# Designing a nanobody against a DUF1905 domain-containing protein

The target, a DUF1905 domain-containing protein from Propionibacteriales (possibly one domain of it): MKFTAELLATGKNTAGFEVPEPVVEALGGGARPKVSVTVNGFTFRTSIARMGGRYLLGVSADRRAEAGVAAGDVLEIDVELDTAPRELDLLHTHRAR

The starting nanobody, numbered sequentially along its chain: QVQLVESGGGPVEAGGSLRLSCAASGRIPSDYVMAWFRQAPGKEREFLSVLDWKYDTTSIADSVKGRFTMSRDPAKITVYLQMNGLKPEDTAVYYCAAPDKSRARRINRPEQYDDWGQGTQVTVSS

Predicted complex (target, then binder):
Amino acid sequence: MKFTAELLATGKNTAGFEVPEPVVEALGGGARPKVSVTVNGFTFRTSIARMGGRYLLGVSADRRAEAGVAAGDVLEIDVELDTAPRELDLLHTHRAR
Amino acid sequence: QVQLVESGGGPVEAGGSLRLSCAASGRIPSDYVMAWFRQAPGKEREFLSVLDWKYDTTSIADSVKGRFTMSRDPAKITVYLQMNGLKPEDTAVYYCAAPDKSRARRINRPEQYDDWGQGTQVTVSS
Repeated sequence: MKFTAELLATGKNTAGFEVPEPVVEALGGGARPKVSVTVNGFTFRTSIARMGGRYLLGVSADRRAEAGVAAGDVLEIDVELDTAPRELDLLHTHRAR
Repeated sequence: QVQLVESGGGPVEAGGSLRLSCAASGRIPSDYVMAWFRQAPGKEREFLSVLDWKYDTTSIADSVKGRFTMSRDPAKITVYLQMNGLKPEDTAVYYCAAPDKSRARRINRPEQYDDWGQGTQVTVSS
């Protein structure tokens, strides 16, 4: 699933995306879905958390550096539910890094 | 294969307001994204705002946050840029644009955009 969002500074050394509620509902992984996220060609696994009435997807400083993104960037985010067992990923060989 | 037409520019006094429109026509996908940029004389194109049609969400550049808002007409494929509290430094050509959907990753970068309107001049007098 794809949506457009700004990478928001959420604290001194933290940043993340606000995820639209319709995206969270369509994922079908509950209130704290485990997801695979692609931003600027970089893919990582994380969870979406509900905080203060918003859904937030955090991006660590190391992941921001690897993806080449910073707070203030406006990005296309591709998110999908991370439900696949490891052995299914081995059949396709290129899903995670 | 999308055509974009801006309107609503013109002269305006400092502190005044304008509303720009951008109408899209052609083969419009359901996940369409529309953005506003501006270019002042001697400067590079500056990202102002973007709207995601599928989720009806917007992002606004910090430089104009609180003064500019972006919206849409759901009955037409038309977006608006409401500009309030205009200043002489807002003088620019304002462009509507849509990104290259096959390659778009950085939505606030003008090189991600294939489809551009002709631009509309906004001139803010002091």

Every structure and binding outcome here is a computed prediction, and none has been measured.

## CDR3 and position 55 of CDR2

What happens when the binder's Arg105 and Arg106 both change to Ser? Arg105 lies against target Asn40 and makes a backbone hydrogen bond with target Glu76. Arg106 forms a salt bridge with target Asp73 and bonds to the backbone of target Gly68.

Result: Predicted affinity falls sharply, and the starting sequence remains the working design. The serines find hydrogen bonds to target Asn40 and the Val74 backbone, but the salt bridge is gone, as is a more distant one between binder Lys65 and target Glu6. Two small polar side chains probably cover too little of this surface, though their separate effects are unknown.

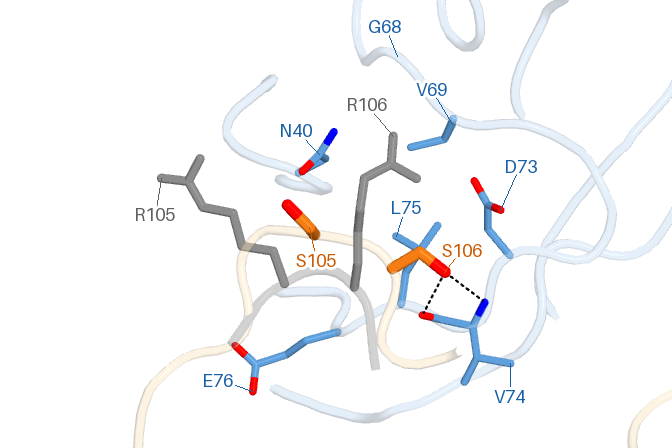
Arg105 to Ser and Arg106 to Ser near target Asn40, Asp73 and Glu76, with old side chains in gray, new ones in orange and target residues in blue. These views use one predicted model apiece and draw its polar contacts as dashes; the discussion ignores those that don't recur across predictions.

How does the binder respond to Tyr55 to Trp, Arg105 to Gly and Ile107 to Leu together? Tyr55 rests on target Phe3, Pro20, Pro22 and Val23. Arg105 meets target Asn40 and Glu76, while Ile107 touches target Thr4, Val74 and Leu75 and pairs its backbone with Val74.

Result: Predicted binding is stronger, and all three substitutions enter the working design. Trp55 gives up target Pro20 but reaches Met1 and hydrogen-bonds to the Lys2 backbone. Gly105 only grazes the target, and Leu107 keeps the contacts with target Thr4 and Val74. The larger ring plausibly suits its hydrophobic patch, but this variant alone cannot assign the credit.

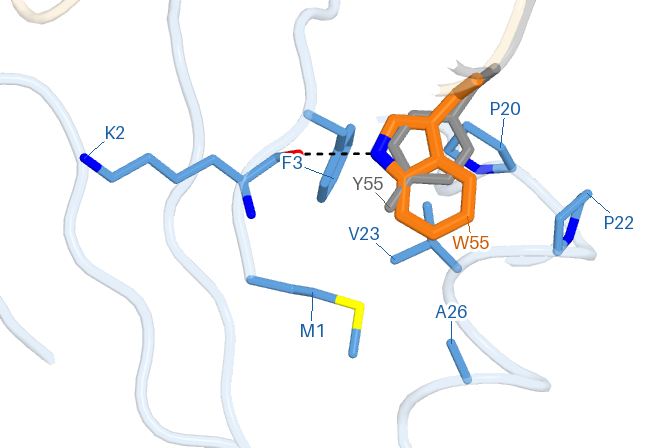
Tyr55 to Trp beside target Met1, Lys2, Phe3, Pro22 and Val23.

What if the only substitution is Trp55 to Tyr, restoring the original residue? The binder's tryptophan spans target Met1, Phe3, Pro22 and Val23 and bonds to the Lys2 backbone.

Result: This variant is predicted to bind worse, so Trp55 stays. Tyrosine still touches target Phe3, Pro22 and Val23 but misses Met1 and the hydrogen bond. The comparison isolates a benefit of tryptophan, probably from its broader ring and the NH group that ring can offer to a backbone carbonyl.

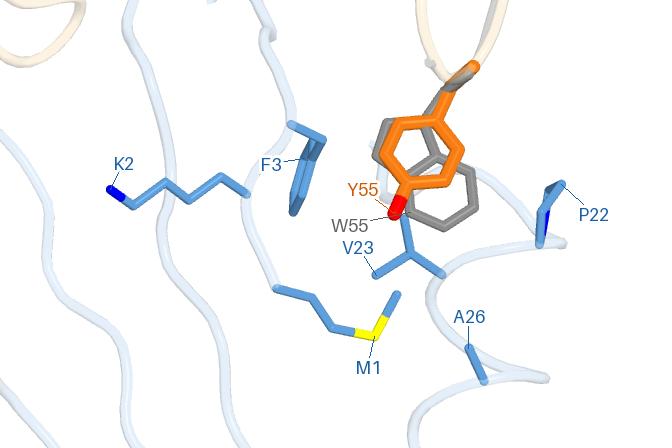
Trp55 to Tyr among target Met1, Lys2, Phe3, Pro22 and Val23.

What does Arg106 to Ile do by itself? The binder's arginine lies along target Asp73, forms a salt bridge with it and bonds to the backbone of target Gly68.

Result: Predicted affinity rises, and Ile106 joins the working design. Isoleucine nestles against target Asn40, Val69 and Asp73, while binder Ser102 gains contact with target Lys2 and a hydrogen bond to Glu76. The salt bridge from position 106 is therefore dispensable in the model. An exposed ion pair competes with water, and a compact nonpolar side chain may gain more by burying surface.

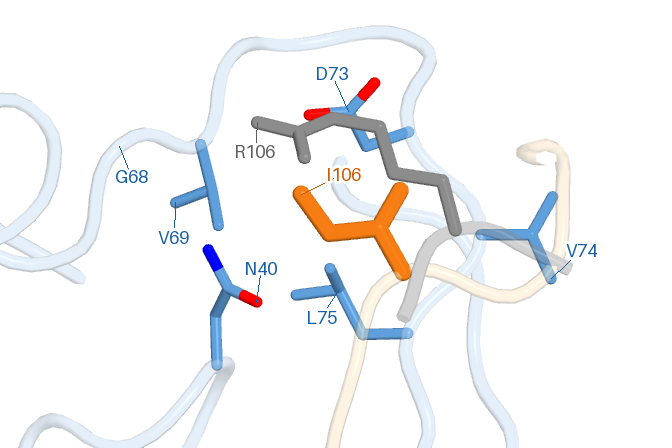
Arg106 to Ile near target Asn40, Gly68, Val69 and Asp73.

How do Trp55 to Thr, Arg103 to Asn and Asn108 to Trp fare in combination? Binder Trp55 covers the patch around target Phe3. Arg103 bonds through its backbone to target Glu76, and Asn108 bonds to the backbone of target Val74.

Result: The modelled interaction gets much weaker, and the working design is kept. The prediction yields no reliable arrangement of the two proteins, so there are no new contacts to interpret. Losing the large ring at 55 is a plausible contributor, but either of the other substitutions could also be responsible.

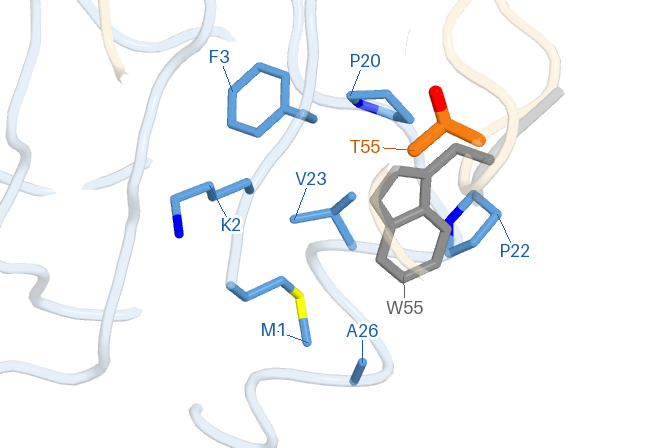
Trp55 to Thr, shown with target Met1, Phe3, Pro22 and Val23.

## CDR1, CDR2 and neighboring CDR3 contacts

Does Asp31 to Asn make a difference? This CDR1 residue of the binder only brushes target Lys2 and Glu76.

Result: Predicted binding is essentially unchanged, and the working design keeps Asp31. Asparagine remains at the fringe of target Glu76, and a hydrogen bond from binder Asp52 to target Thr4 drops out. Position 31 seems too peripheral for the loss of its charge to matter much.

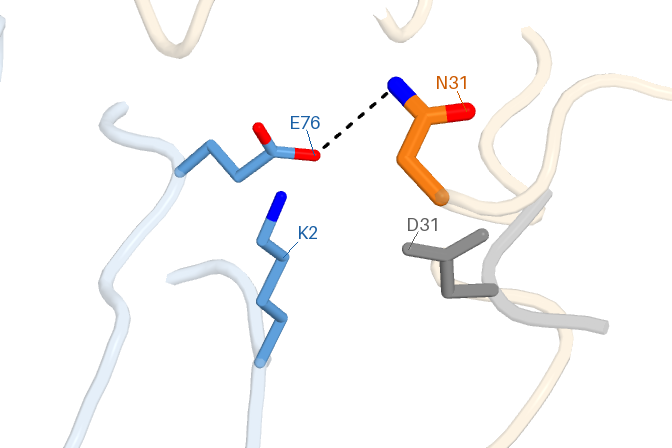
Asp31 to Asn near target Lys2 and Glu76.

What comes of Ser59 to Thr in CDR2? The binder's serine sits against target Val74.

Result: Predicted affinity holds about level, so Ser59 is retained. Threonine touches the same valine and nothing new. An added methyl group apparently does not reach far enough to engage more of the target.

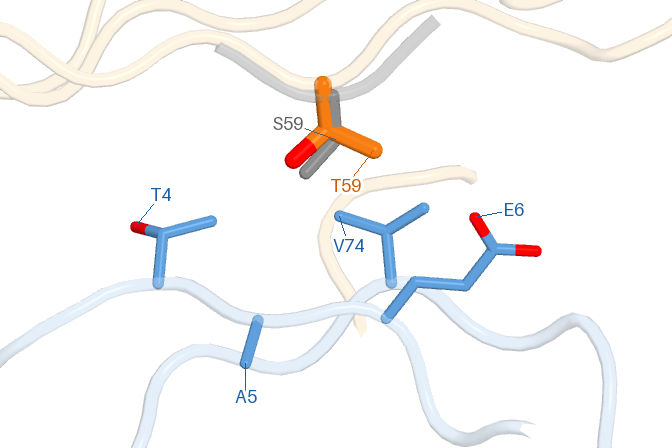
Ser59 to Thr beside target Thr4, Ala5, Glu6 and Val74.

What is the effect of pairing Trp55 to Glu with Gly105 to Ser? Binder Trp55 lies over target Met1, Phe3, Pro22 and Val23, and in the working design Gly105 makes a backbone hydrogen bond with target Glu76.

Result: The pair is predicted to destabilize the complex greatly, and neither substitution is kept. Glu55 makes only a glancing contact with target Lys2, and binder Asp52 loses its hold on target Thr4. Ser105 preserves the backbone bond and adds contact with target Asn40. That suggests position 55 as the main cause, since a charged carboxylate is a poor match for a hydrophobic patch, although the serine is not tested separately.

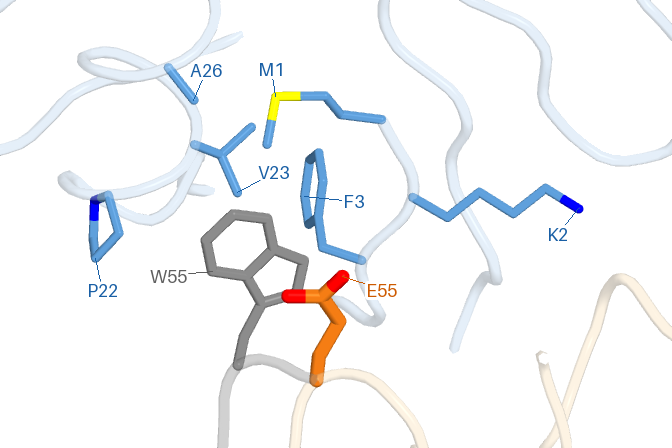
Trp55 to Glu by target Met1, Lys2, Phe3, Pro22 and Val23.

## CDR3 and CDR2 along the target's strands

What follows from Ala104 to Ser together with Ile106 to Leu? Binder Ala104 touches target Thr38 and uses its backbone to bond with target Asn40 and Glu76. Ile106 contacts target Asn40, Val69 and Asp73.

Result: Predicted binding is weaker, leaving the working design as it is. Ser104 loses the bond to target Glu76 but gains a backbone bond with Gly41, while Leu106 trades target Val69 for Leu75. These modest exchanges do not clearly explain the decline.

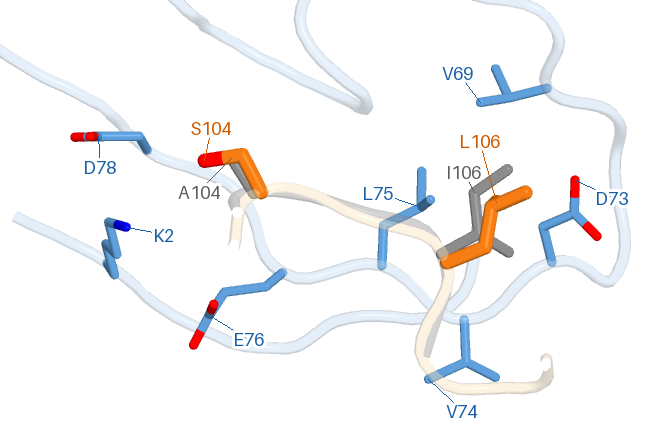
Ala104 to Ser and Ile106 to Leu, with target Val69, Asp73, Leu75 and Glu76.

What happens with Leu107 to Thr? The binder's leucine fits against target Thr4, Val74, Leu75 and Glu76, and its backbone pairs with that of Val74.

Result: Predicted affinity falls steeply, and Leu107 stays. Threonine keeps the backbone pairing and even adds a hydrogen bond to the Val74 backbone, yet of the leucine's packing partners it retains only target Glu76. This single substitution suggests that the site needs well-fitted nonpolar bulk, which an extra hydrogen bond cannot replace.

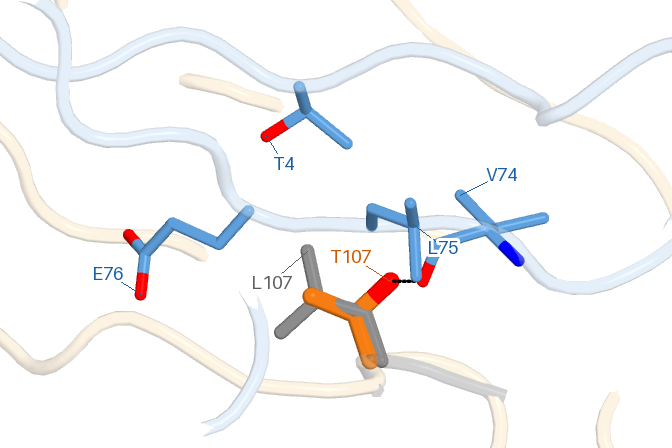
Leu107 to Thr against target Thr4, Val74, Leu75 and Glu76.

How does the binder do with Ser59 to His and Ile106 to Val? Ser59 touches only target Val74, while Ile106 lies against target Asn40, Val69 and Asp73.

Result: The variant is predicted to bind better and becomes the working design. His59 reaches target Thr4 and Ala5 as well as Val74, hydrogen-bonding to both the side chain and the backbone of Thr4. Val106 contacts target Asn40, Asp73 and Leu75. Nearby, binder Asn108 gains a hydrogen bond to target Asp73, and binder Arg109 gains a salt bridge to it and a bond to the Gly68 backbone. Histidine's reach and valine's smaller size could each help, and their shares cannot be separated.

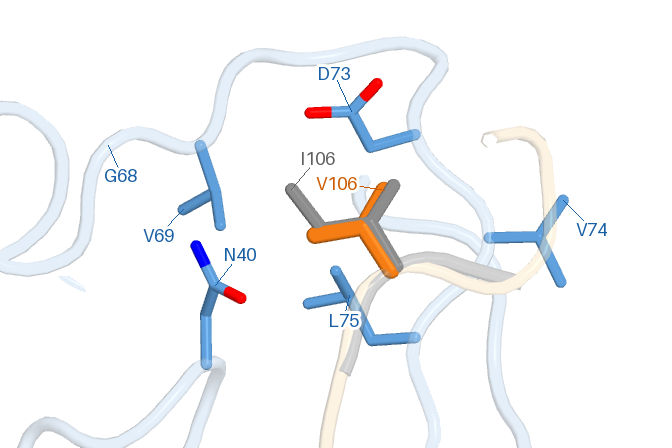
Ile106 to Val near target Asn40, Val69, Asp73 and Leu75.

What do Val33 to Ile, Asp52 to Trp and Leu107 to Phe do together? Binder Val33 is only lightly in touch with target Thr4 and Glu76. Asp52 hydrogen-bonds to the side chain and backbone of target Thr4, and Leu107 sits between that threonine and target Val74 to Glu76.

Result: Predicted binding is far weaker, so the working design stands. The nanobody shifts on the target. Ile33 makes no lasting contact, Trp52 meets target Glu76 instead of Thr4, and Phe107 keeps only its contact with target Leu75 and its backbone pairing with Val74. Binder Trp55 also loses target Met1 and its bond to Lys2. Three larger side chains probably overcrowd the area around target Thr4.

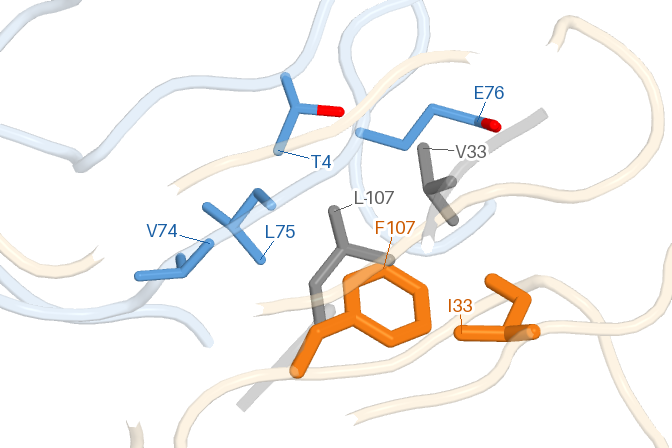
Leu107 to Phe and Val33 to Ile near target Thr4, Val74, Leu75 and Glu76.

What does Val106 to Tyr change? The binder's valine is tucked against target Asn40, Asp73 and Leu75.

Result: The modelled interaction gets weaker, and Val106 is retained. Tyrosine keeps those neighbors and adds hydrogen bonds to target Asn40 and the Gly68 backbone. However, binder Ala104 loses its contacts with target Thr38 and Asn40, and binder His59 loses its bond to the Thr4 side chain. The ring may gain its own contacts by displacing the rest of the loop.

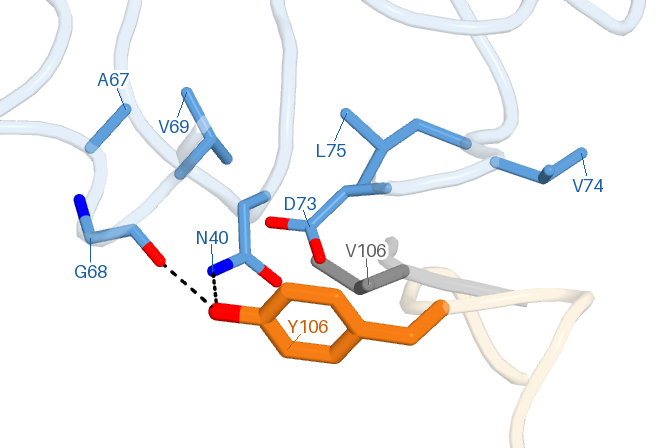
Val106 to Tyr among target Asn40, Gly68, Asp73 and Leu75.

How do Asp52 to Ser, Leu107 to Tyr and Arg109 to Thr play out? Binder Asp52 and Leu107 both contact target Thr4, with Leu107 also lying along target Val74 to Glu76. Arg109 forms a salt bridge with target Asp73 and bonds to the Gly68 backbone.

Result: Predicted affinity falls a long way, and none of the three is carried forward. The model cannot place the binder on the target with confidence. Disturbing several anchoring points at once is a likely reason, but no single substitution can be blamed.

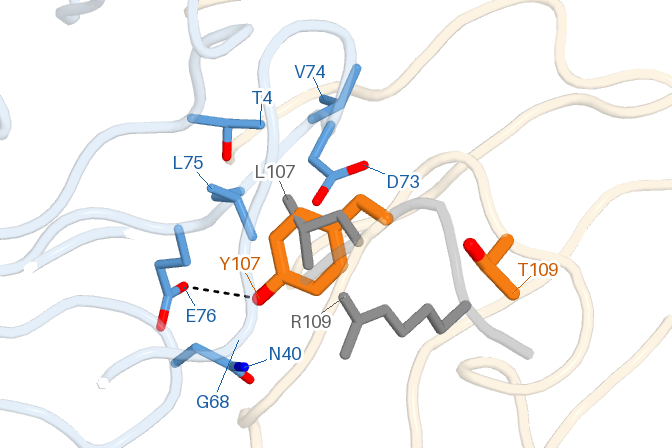
Leu107 to Tyr and Arg109 to Thr, shown with target Thr4, Gly68, Asp73 and Val74.

## The surroundings of target Asp73

What is the effect of Asn108 to Arg? The binder's asparagine rests against target Asp73, hydrogen-bonds to it and also bonds to the backbone of target Val74.

Result: This substitution is predicted to destabilize the complex severely, so Asn108 stays. Despite its positive charge, Arg108 forms no salt bridge with target Asp73. It bonds to the target's Gly72 backbone and leans on Val74, while binder Arg109 loses its own salt bridge to Asp73. Arginine seems too long to reproduce the short-range bonds of asparagine.

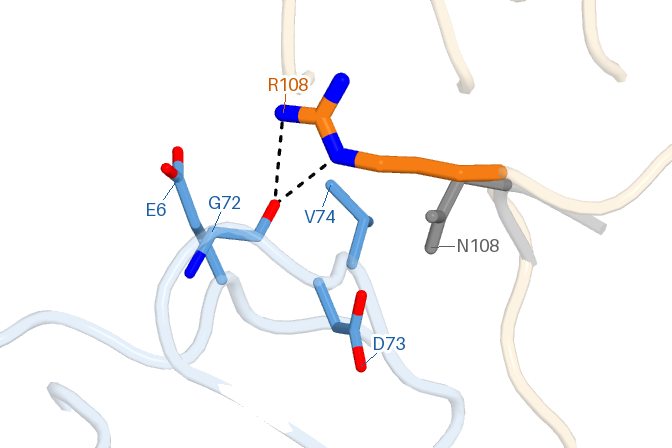
Asn108 to Arg beside target Gly72, Asp73 and Val74.

What results from His59 to Met, Val106 to Asn and Asn108 to Phe? Binder His59 bonds to target Thr4 and touches Ala5 and Val74. Val106 contacts target Asn40, Asp73 and Leu75, and Asn108 bonds to target Asp73 and Val74.

Result: The combination is predicted to bind worse and is set aside. Met59 keeps histidine's packing without its hydrogen bonds, and Phe108 merely skims the target. Asn106 picks up bonds to target Asp73 and the Val74 backbone but leaves Asn40 and Leu75. It may partly stand in for the lost Asn108, though not enough to offset the other losses.

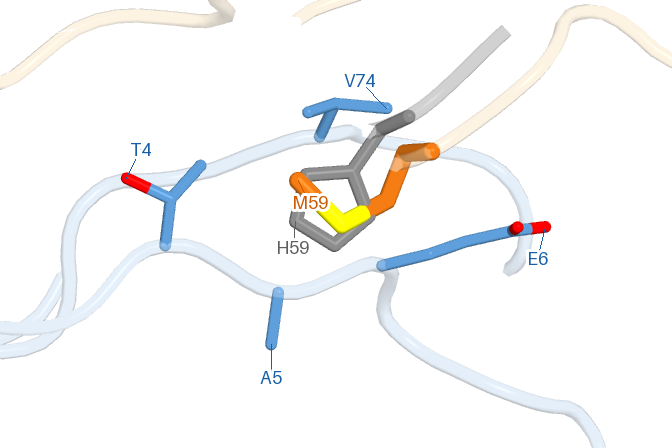
His59 to Met near target Thr4, Ala5 and Val74.

What if the binder takes on Ser102 to Glu and Asn108 to Glu? Ser102 touches target Lys2 and hydrogen-bonds to Glu76, while Asn108 bonds to target Asp73 and the Val74 backbone.

Result: Predicted binding is much weaker, and the working design is unchanged. Glu102 loses the bond to target Glu76 and hardly reaches Lys2. Glu108 keeps the Val74 backbone bond but puts a negative charge close to target Asp73, and the salt bridge from binder Arg109 disappears. Repulsion from this acidic stretch of the target is a reasonable inference, though the two glutamates are only tested together.

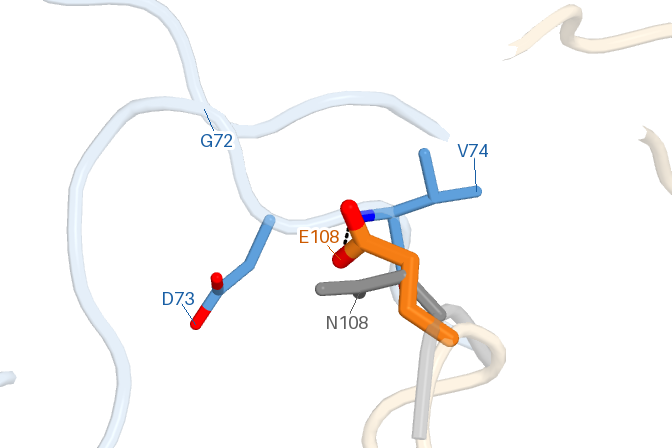
Asn108 to Glu next to target Gly72, Asp73 and Val74.

## The whole interface

The best design overall carries Tyr55 to Trp, Ser59 to His, Arg105 to Gly, Arg106 to Val and Ile107 to Leu. It is predicted to bind far better than the starting nanobody, with a confidently modelled interface.

Its sequence is: QVQLVESGGGPVEAGGSLRLSCAASGRIPSDYVMAWFRQAPGKEREFLSVLDWKWDTTHIADSVKGRFTMSRDPAKITVYLQMNGLKPEDTAVYYCAAPDKSRAGVLNRPEQYDDWGQGTQVTVSS

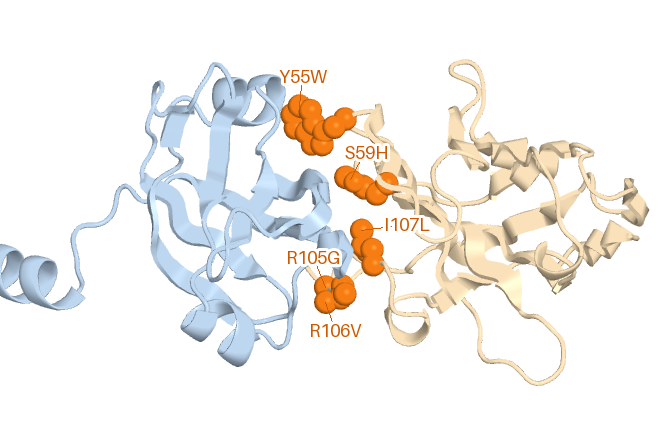
The final complex, with the target in pale blue, the binder in pale orange and side chains that differ from the start as orange spheres.

In CDR2, the predictions favor a large aromatic side chain at binder position 55, with tryptophan ahead of tyrosine on the hydrophobic patch of target Met1, Phe3, Pro22 and Val23. Binder Asp52 and His59 supply hydrogen bonds to target Thr4, although neither one's contribution is isolated.

In CDR3, they favor a loop whose backbone bonds to target Asn40, Val74 and Glu76 through binder positions 104, 105 and 107. Position 106 does best with a compact, branched nonpolar residue such as isoleucine or valine, and 107 with an aliphatic one such as leucine. Position 108 suits a short, neutral hydrogen bonder, asparagine, which engages target Asp73 alongside binder Arg109.

The predictions argue against threonine at binder position 107, tyrosine at 106 and arginine at 108. With less certainty, because these come in combinations, they also disfavor small or charged residues at 55, aromatic rings at 52, 107 and 108, and added negative charge near target Asp73 and Glu76. On this target, a new hydrogen bond or an opposite charge is seldom worth disturbing the modelled fit of the surrounding loop.